The starting design is a 78-residue minibinder that rests its second helix against a DUF2478 domain-containing protein from Novosphingobium colocasiae. All structures and binding outcomes here are predicted, not measured.

Target: MLSGQLPLAVVSGDDPRAVQGCLAAFVAAQGTRSRIAGVIEIFDDAAAEPHKAVSLRSLTRGEDFTLFEARGCAASGCNLLPAAVVQAGLTVCDDIAQGCDLVVLSKFGKLEAESGSGLVPAFAAALDAGLPVLTSVSSRYWPQWERFAAPLFMKVACDDAAIGGWWDSWAAARATG

Starting design: MPDLLEMSKEEFDKYIESFREEIRTGDPKEQRPVLIRLRALRKFYKKAYPDASESEKERIEEILRALDELIEEFRRKR

Backbone model:
Amino acid sequence: MLSGQLPLAVVSGDDPRAVQGCLAAFVAAQGTRSRIAGVIEIFDDAAAEPHKAVSLRSLTRGEDFTLFEARGCAASGCNLLPAAVVQAGLTVCDDIAQGCDLVVLSKFGKLEAESGSGLVPAFAAALDAGLPVLTSVSSRYWPQWERFAAPLFMKVACDDAAIGGWWDSWAAARATG
Amino acid sequence: MPDLLEMSKEEFDKYIESFREEIRTGDPKEQRPVLIRLRALRKFYKKAYPDASESEKERIEEILRALDELIEEFRRKR
Repeated sequence: MLSGQLPLAVVSGDDPRAVQGCLAAFVAAQGTRSRIAGVIEIFDDAAAEPHKAVSLRSLTRGEDFTLFEARGCAASGCNLLPAAVVQAGLTVCDDIAQGCDLVVLSKFGKLEAESGSGLVPAFAAALDAGLPVLTSVSSRYWPQWERFAAPLFMKVACDDAAIGGWWDSWAAARATG
Repeated sequence: MPDLLEMSKEEFDKYIESFREEIRTGDPKEQRPVLIRLRALRKFYKKAYPDASESEKERIEEILRALDELIEEFRRKR
């Protein structure tokens, strides 16, 4: 029927660290064969509460955006720094404008679902440019994800073969086009 | 959600009307995600068009006209 080139692939998984690991492993496996823009979440194992020691790492710039203040996150809950996510997203938008083959966005989460902010501009820029996007979705916000992305996404298992299968369809289309 | 090409006419009309309902009743300031989805759908079907069969091309043209109209409706409501 239509080609199997859905622009959005969502990595499945209940463990956010494992999901981000899958994204990182796929990016590393691409090496220099593909120009990849985006961000992934990096976890600091020294943090007492692992979700409070999360930062975003730019895949092109080698810089990290601190998502939570270490001291602010110690008290009573996740004190997300929304500006850091927004700035990371704008950096990805600039990278997309300079040219890339694939966009990897760490997740569609609270800022994206509740505010339409965070990484949403990067999602929009990638889609407007006709670029494939590999991402994840916080399960709590799945209904908002469906409103945002259906029917333009598919779920892929958290492993290199599943993600590679989706990416291979894009790589083949790129070679012929 | 099913491929728009595989929808019956009734299903397609209902799907398009759901977007009009969101335009009519939604908060204009929070409608950006809907517009992003409409533009992404349009780009997806524009990209699929050259390789489609002749019967699929006719359906894609209908889909693209409906999406273009919806995008214009968002613009006029601004």

Binder Pro33, Ile36, Arg37, Ala40 and Leu41 cover a largely hydrophobic patch around target Ala124, Leu127, Phe148 and Leu152. Further along, binder Lys43 meets target Asp128, and binder Phe44 lies against the target's N-terminal loop. Every substitution is in the binder and is made on the best design so far.

Round 1 makes Phe44→Tyr and Ile60→Leu. Phe44 touches target Leu2, Leu6, Pro7 and Leu152, while Ile60, in the third helix, grazes target Leu2. The prediction is an improvement on the start, and both substitutions are kept. Tyr44 trades target Leu2 for Gln5, and Leu60 makes no lasting contact. A hydroxyl may suit the loop's polar groups, though neither change is tested alone.

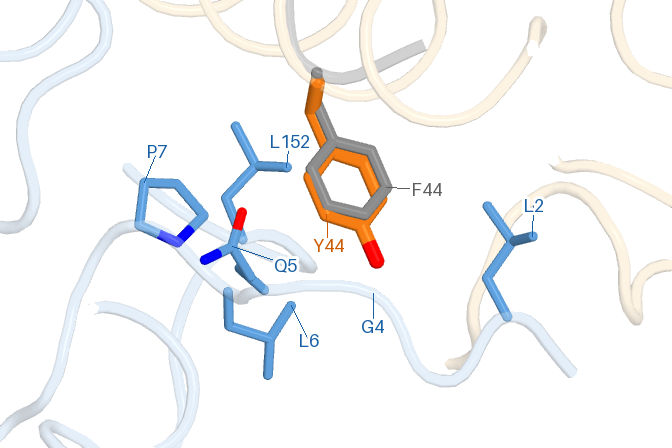
Phe44→Tyr beside target Gln5, Leu6, Pro7 and Leu152, with the old side chain gray, the new one orange and target residues blue. Here and below, any dashes link polar atoms that lie close in one sampled model; the text goes by what most predictions agree on, which may be fewer bonds.

Round 2 pairs Asp3→Met with Lys43→Ser. Asp3, in the binder's opening loop, brushes target Leu2; Lys43 touches target Gly130 and hydrogen-bonds to the Asp128 backbone. Following these substitutions, predicted binding is greatly reduced, and both are dropped. No reliable bound arrangement emerges. Serine may be too small and polar to cover the surface beneath the lysine.

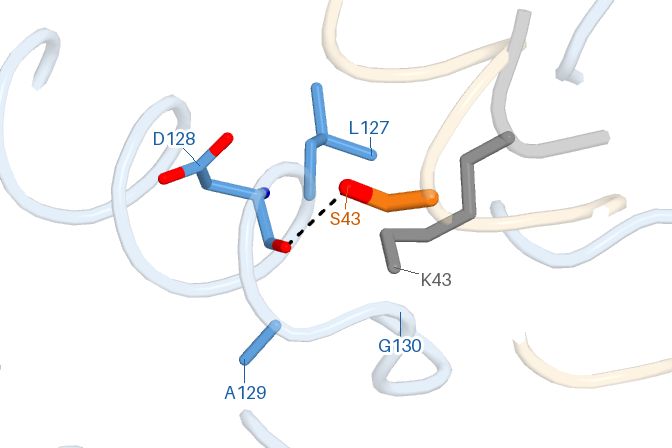
Lys43→Ser beside target Leu127, Asp128 and Gly130.

Round 3 tries Arg39→Lys and Lys47→Arg. Arg39 forms a salt bridge with target Asp128, and Lys47 hydrogen-bonds to target Gln5. The pair is predicted to weaken binding and is set aside. Lys39 hardly reaches Asp128, while Arg47 turns to target Trp170 and the Gly130 backbone. Both charges are conserved, so side-chain reach and shape probably matter.

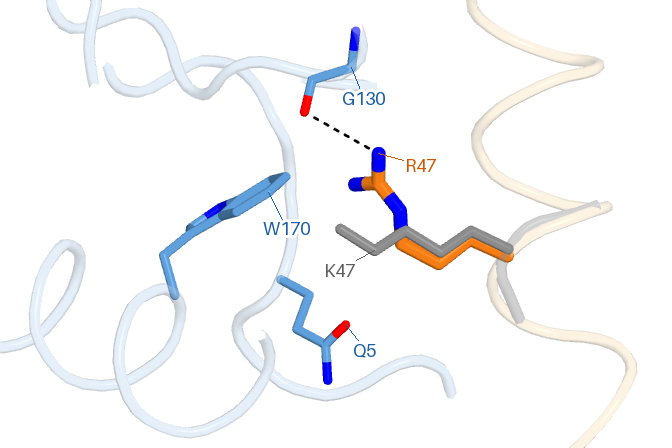
Lys47→Arg among target Gln5, Gly130 and Trp170.

Round 4 makes Arg39→Phe and Lys43→Tyr, replacing two residues that contact target Asp128. The computed result is a large regression from the best design so far, which stands. The variant cannot be placed confidently on the target. Exchanging two positive side chains for bulky rings beside an aspartate may cost both attraction and fit.

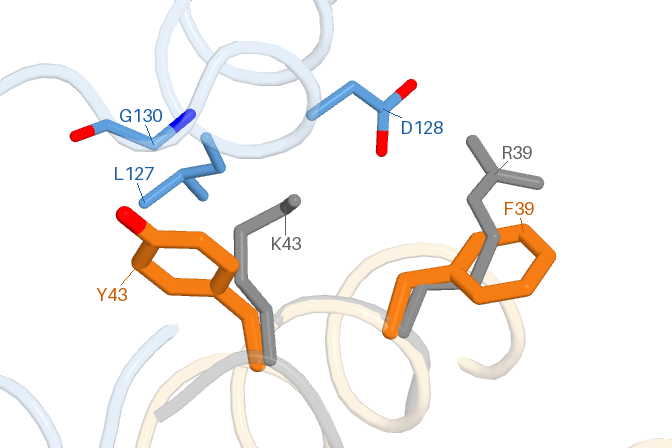
Arg39→Phe and Lys43→Tyr, laid onto the earlier design's pose, with target Leu127, Asp128 and Gly130.

Round 5 combines Pro33→Phe and Lys43→Val. Pro33 touches only target Phe148, and Lys43 still bonds to the target's Asp128 backbone. With these changes, predicted binding is greatly enhanced, and both carry forward. Phe33 spreads across target Phe108, Gly116, Val120 and Phe148; Val43 rests on Asp128 without the hydrogen bond. The ring plausibly buries more hydrophobic surface, and removing proline may steady the helix, but valine could share the credit.

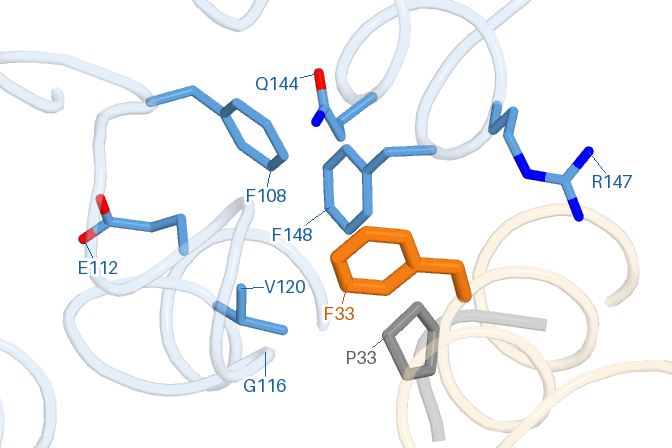
Pro33→Phe among target Phe108, Gly116, Val120 and Phe148.

Round 6 tests Glu30→Tyr and Arg39→Tyr. Glu30 skims target Arg147, and Arg39 pairs with target Asp128. The substitutions are predicted to leave binding about unchanged and are not adopted. Tyr30 leans on Arg147, and Tyr39 covers target Ala124, Leu127 and Asp128. Binder Arg42 picks up a salt bridge to Asp128, perhaps compensating for the one lost.

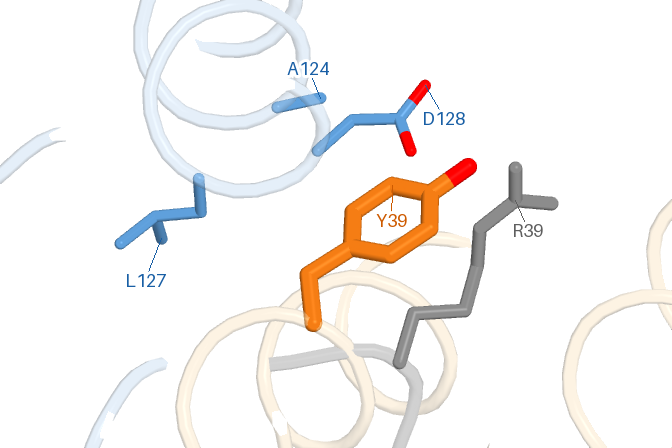
Arg39→Tyr beside target Ala124, Leu127 and Asp128.

Round 7 makes Lys29→Leu and Leu41→Ala. Lys29 touches target Ser115 and Gly116 and hydrogen-bonds to the Ala113 backbone; Leu41 sits on target Pro151 and Leu152. Modelled binding improves on the best design so far, and both are kept. Leu29 lies against target Glu114 and Ser115, and Ala41 only grazes Leu152. Binder Phe33 leaves target Phe108, Gly116 and Val120 for Ala113 and Gln144. The helix may seat more comfortably, although the contacts offer no clear explanation.

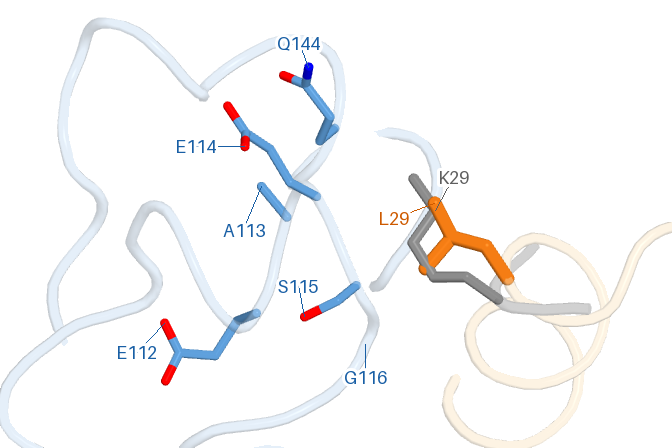
Lys29→Leu beside target Ala113, Glu114, Ser115 and Gly116.

Round 8 tries Gly26→Ser and Lys47→His. Gly26 lies in a loop without steady target contact. Lys47 now touches target Gln5, Trp170, Ala173 and Arg174 and hydrogen-bonds to the Trp170 backbone. Following the substitutions, predicted binding is essentially unaltered, and neither is retained. Ser26 stays off the target and His47 reproduces the lysine's contacts, suggesting that a full positive charge is dispensable here.

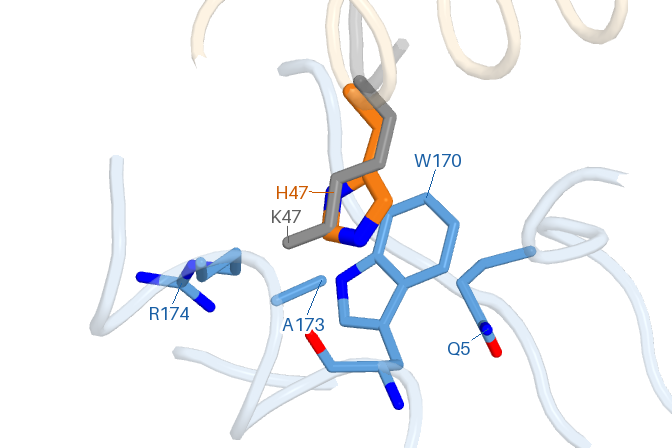
Lys47→His among target Gln5, Trp170, Ala173 and Arg174.

Round 9 pairs Val43→Met with Tyr44→Leu. Val43 now nestles among target Pro7, Leu127, Gly130 and Trp170. Tyr44 lies along the target's N-terminal loop and Leu152, hydrogen-bonding to the Ser3 and Gly4 backbone. The pair is predicted to weaken binding and is dropped. Met43 adds target Leu131 and Pro132, but Leu44 retains only target Leu2. Losing the ring and its hydrogen bonds probably outweighs anything methionine adds.

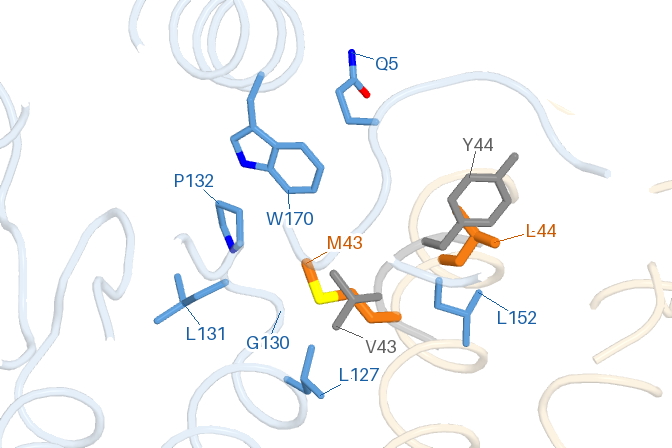
Val43→Met and Tyr44→Leu with target Gln5, Leu127, Pro132, Leu152 and Trp170.

Round 10 makes Arg32→Met and Arg39→Lys. Arg32 hydrogen-bonds to the backbone of target Ser115 and Gly116; Arg39 crosses target Ala124 and Leu127 to pair with Asp128. The prediction shows little change from the best design so far, which stays. Met32 touches target Val120, possibly offsetting the lost bonds with hydrophobic contact. Lys39 keeps the salt bridge, unlike in round 3, so its reach seems to depend on its surroundings.

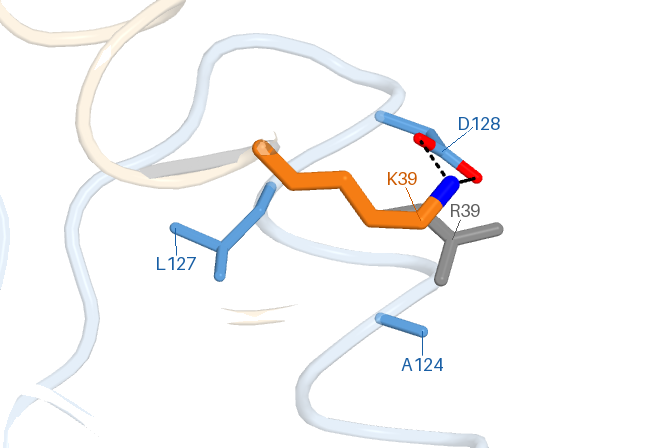
Arg39→Lys beside target Ala124, Leu127 and Asp128.

Round 11 combines Leu29→Glu and Lys47→His. Leu29 rests on target Glu114 and Ser115, and Lys47 sits between target Gln5 and the helix bearing Trp170. After these changes, predicted binding is reduced, and both are discarded. His47 again preserves its contacts, but Glu29 disengages and binder Phe33 loses target Ala113 and Gln144. Since histidine appears tolerated in round 8, glutamate is the likelier cause, perhaps through repulsion from target Glu114.

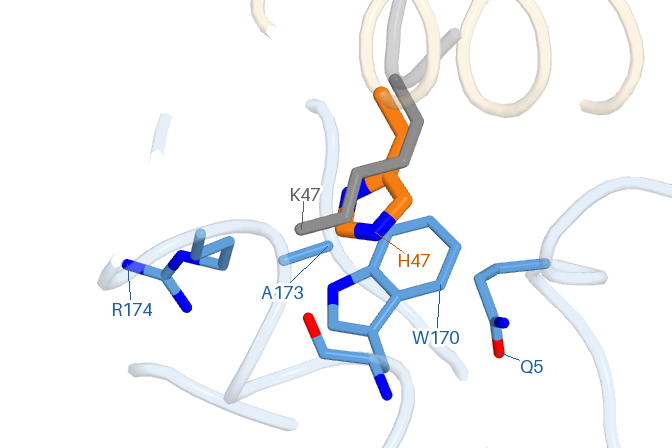
Lys47→His with target Gln5, Trp170, Ala173 and Arg174.

Round 12 tests Leu29→Glu with Arg39→Phe, changing the residues that meet target Glu114 and Asp128, respectively. The combination is predicted to weaken binding and is not kept. Glu29 again has no lasting contact, and binder Phe33 loses the same partners. Phe39 covers target Ala124, Leu127 and Asp128 without a salt bridge. The repeated pattern implicates the acid, though phenylalanine may contribute.

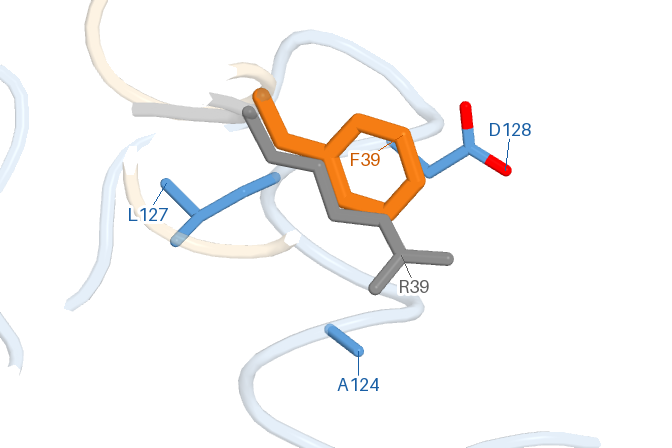
Arg39→Phe beside target Ala124, Leu127 and Asp128.

Round 13 makes Asp3→Met and Arg39→Tyr. Asp3 now rests on target Leu2, and Arg39 holds its bridge to target Asp128. The computed outcome is a regression, so the best design so far stands. Met3 leaves the target, Tyr39 keeps the packing without the bridge, and binder Tyr44 loses target Leu2 and its bond to Ser3. Tyr39 appears tolerated in round 6, so disturbance near the target's N-terminus may be responsible, although the two backgrounds differ.

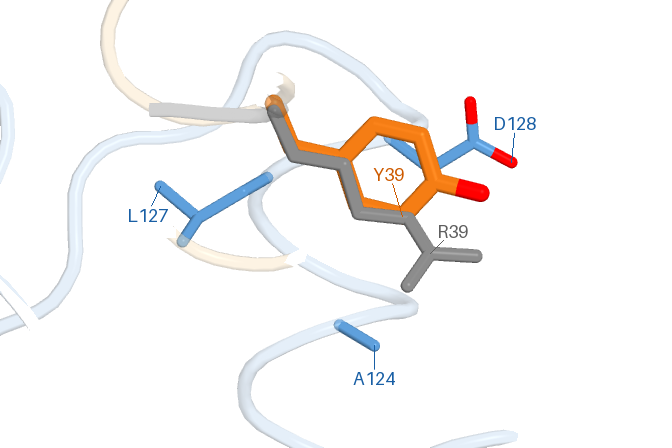
Arg39→Tyr with target Ala124, Leu127 and Asp128.

Round 14 tries Arg32→His and Ala40→Trp. Arg32 bonds to the target backbone at Ser115 and Gly116, and Ala40 sits against target Leu127 and Leu152. Following the pair, predicted binding is sharply reduced, and neither is kept. No dependable complex emerges. Tryptophan probably overfills a central space suited to a methyl group, though histidine's part cannot be separated.

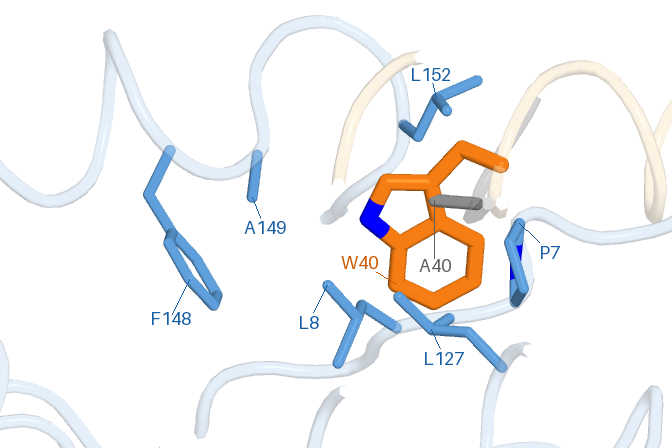
Ala40→Trp among target Pro7, Leu127, Phe148 and Leu152.

Round 15 pairs Arg42→Lys with Val43→Thr. Arg42 forms a salt bridge with target Asp128, and Val43 contacts target Pro7, Leu127, Gly130 and Trp170. These substitutions are predicted to weaken binding greatly and are dropped. The binder shifts, Lys42 loses contact, and Thr43 only skims target Leu127 through Gly130. Threonine resembles valine in shape but brings a hydroxyl to a hydrophobic site, which may compound the lost bridge.

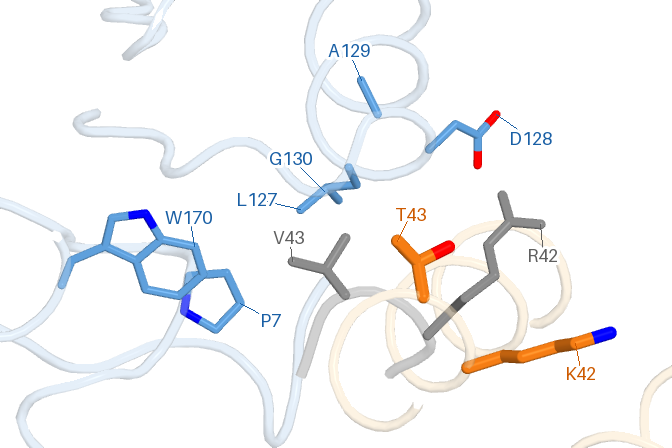
Arg42→Lys and Val43→Thr with target Pro7, Leu127, Asp128 and Trp170.

Round 16 makes Leu29→Tyr and Tyr44→Ser. Leu29 touches target Glu114 and Ser115, and Tyr44 spans the target's N-terminal loop and Leu152. The prediction is a large regression from the best design so far, and both are rejected. Tyr29 keeps the leucine's partners and adds a backbone bond to target Ala113, while Ser44 makes only a backbone bond to target Gln5. As in round 9, the missing ring is the likely cost; a hydroxyl alone seems insufficient.

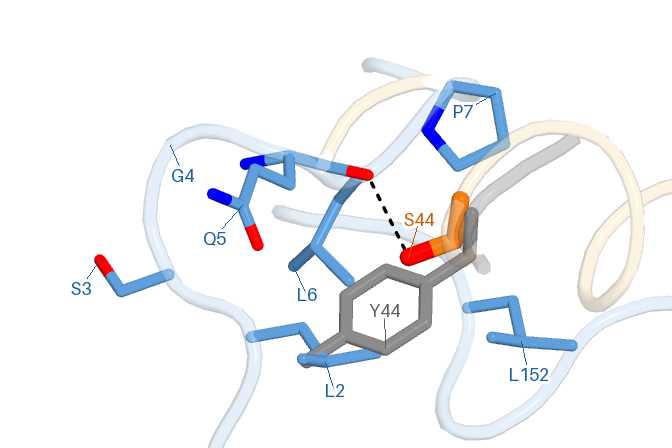
Tyr44→Ser beside target Leu2 through Pro7 and Leu152.

The best design overall comes from round 7 and carries Lys29→Leu, Pro33→Phe, Leu41→Ala, Lys43→Val, Phe44→Tyr and Ile60→Leu. Its interface is confidently modelled, and it is predicted to bind far better than the start.

Final design: MPDLLEMSKEEFDKYIESFREEIRTGDPLEQRFVLIRLRAARVYYKKAYPDASESEKERLEEILRALDELIEEFRRKR

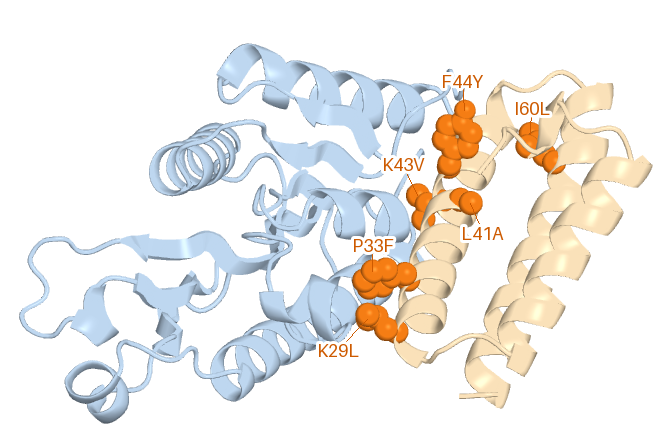
The final complex, with the target pale blue, the binder pale orange and side chains that differ from the start as orange spheres.

Against this target, the predictions favor a helix with a close-fitting hydrophobic face between two aromatic residues: binder Phe33 at target Phe148, and binder Tyr44 along the target's N-terminal loop. Between them, binder Ile36, a small Ala40 and a nonpolar Val43 cover the surface around target Ala124 and Leu127. At the edges, binder Arg39 and Arg42 pair with target Asp128, binder Glu30 and Arg37 engage target Arg147, and binder Leu29 lies by target Glu114. The binder appears to tolerate histidine at 47 and methionine at 32.

Because substitutions come in pairs, these preferences are inferences. The predictions argue against an acid at binder position 29, bulk at 40, a small polar residue at 43, loss of the ring at 44, and placing rings at both 39 and 43 beside target Asp128.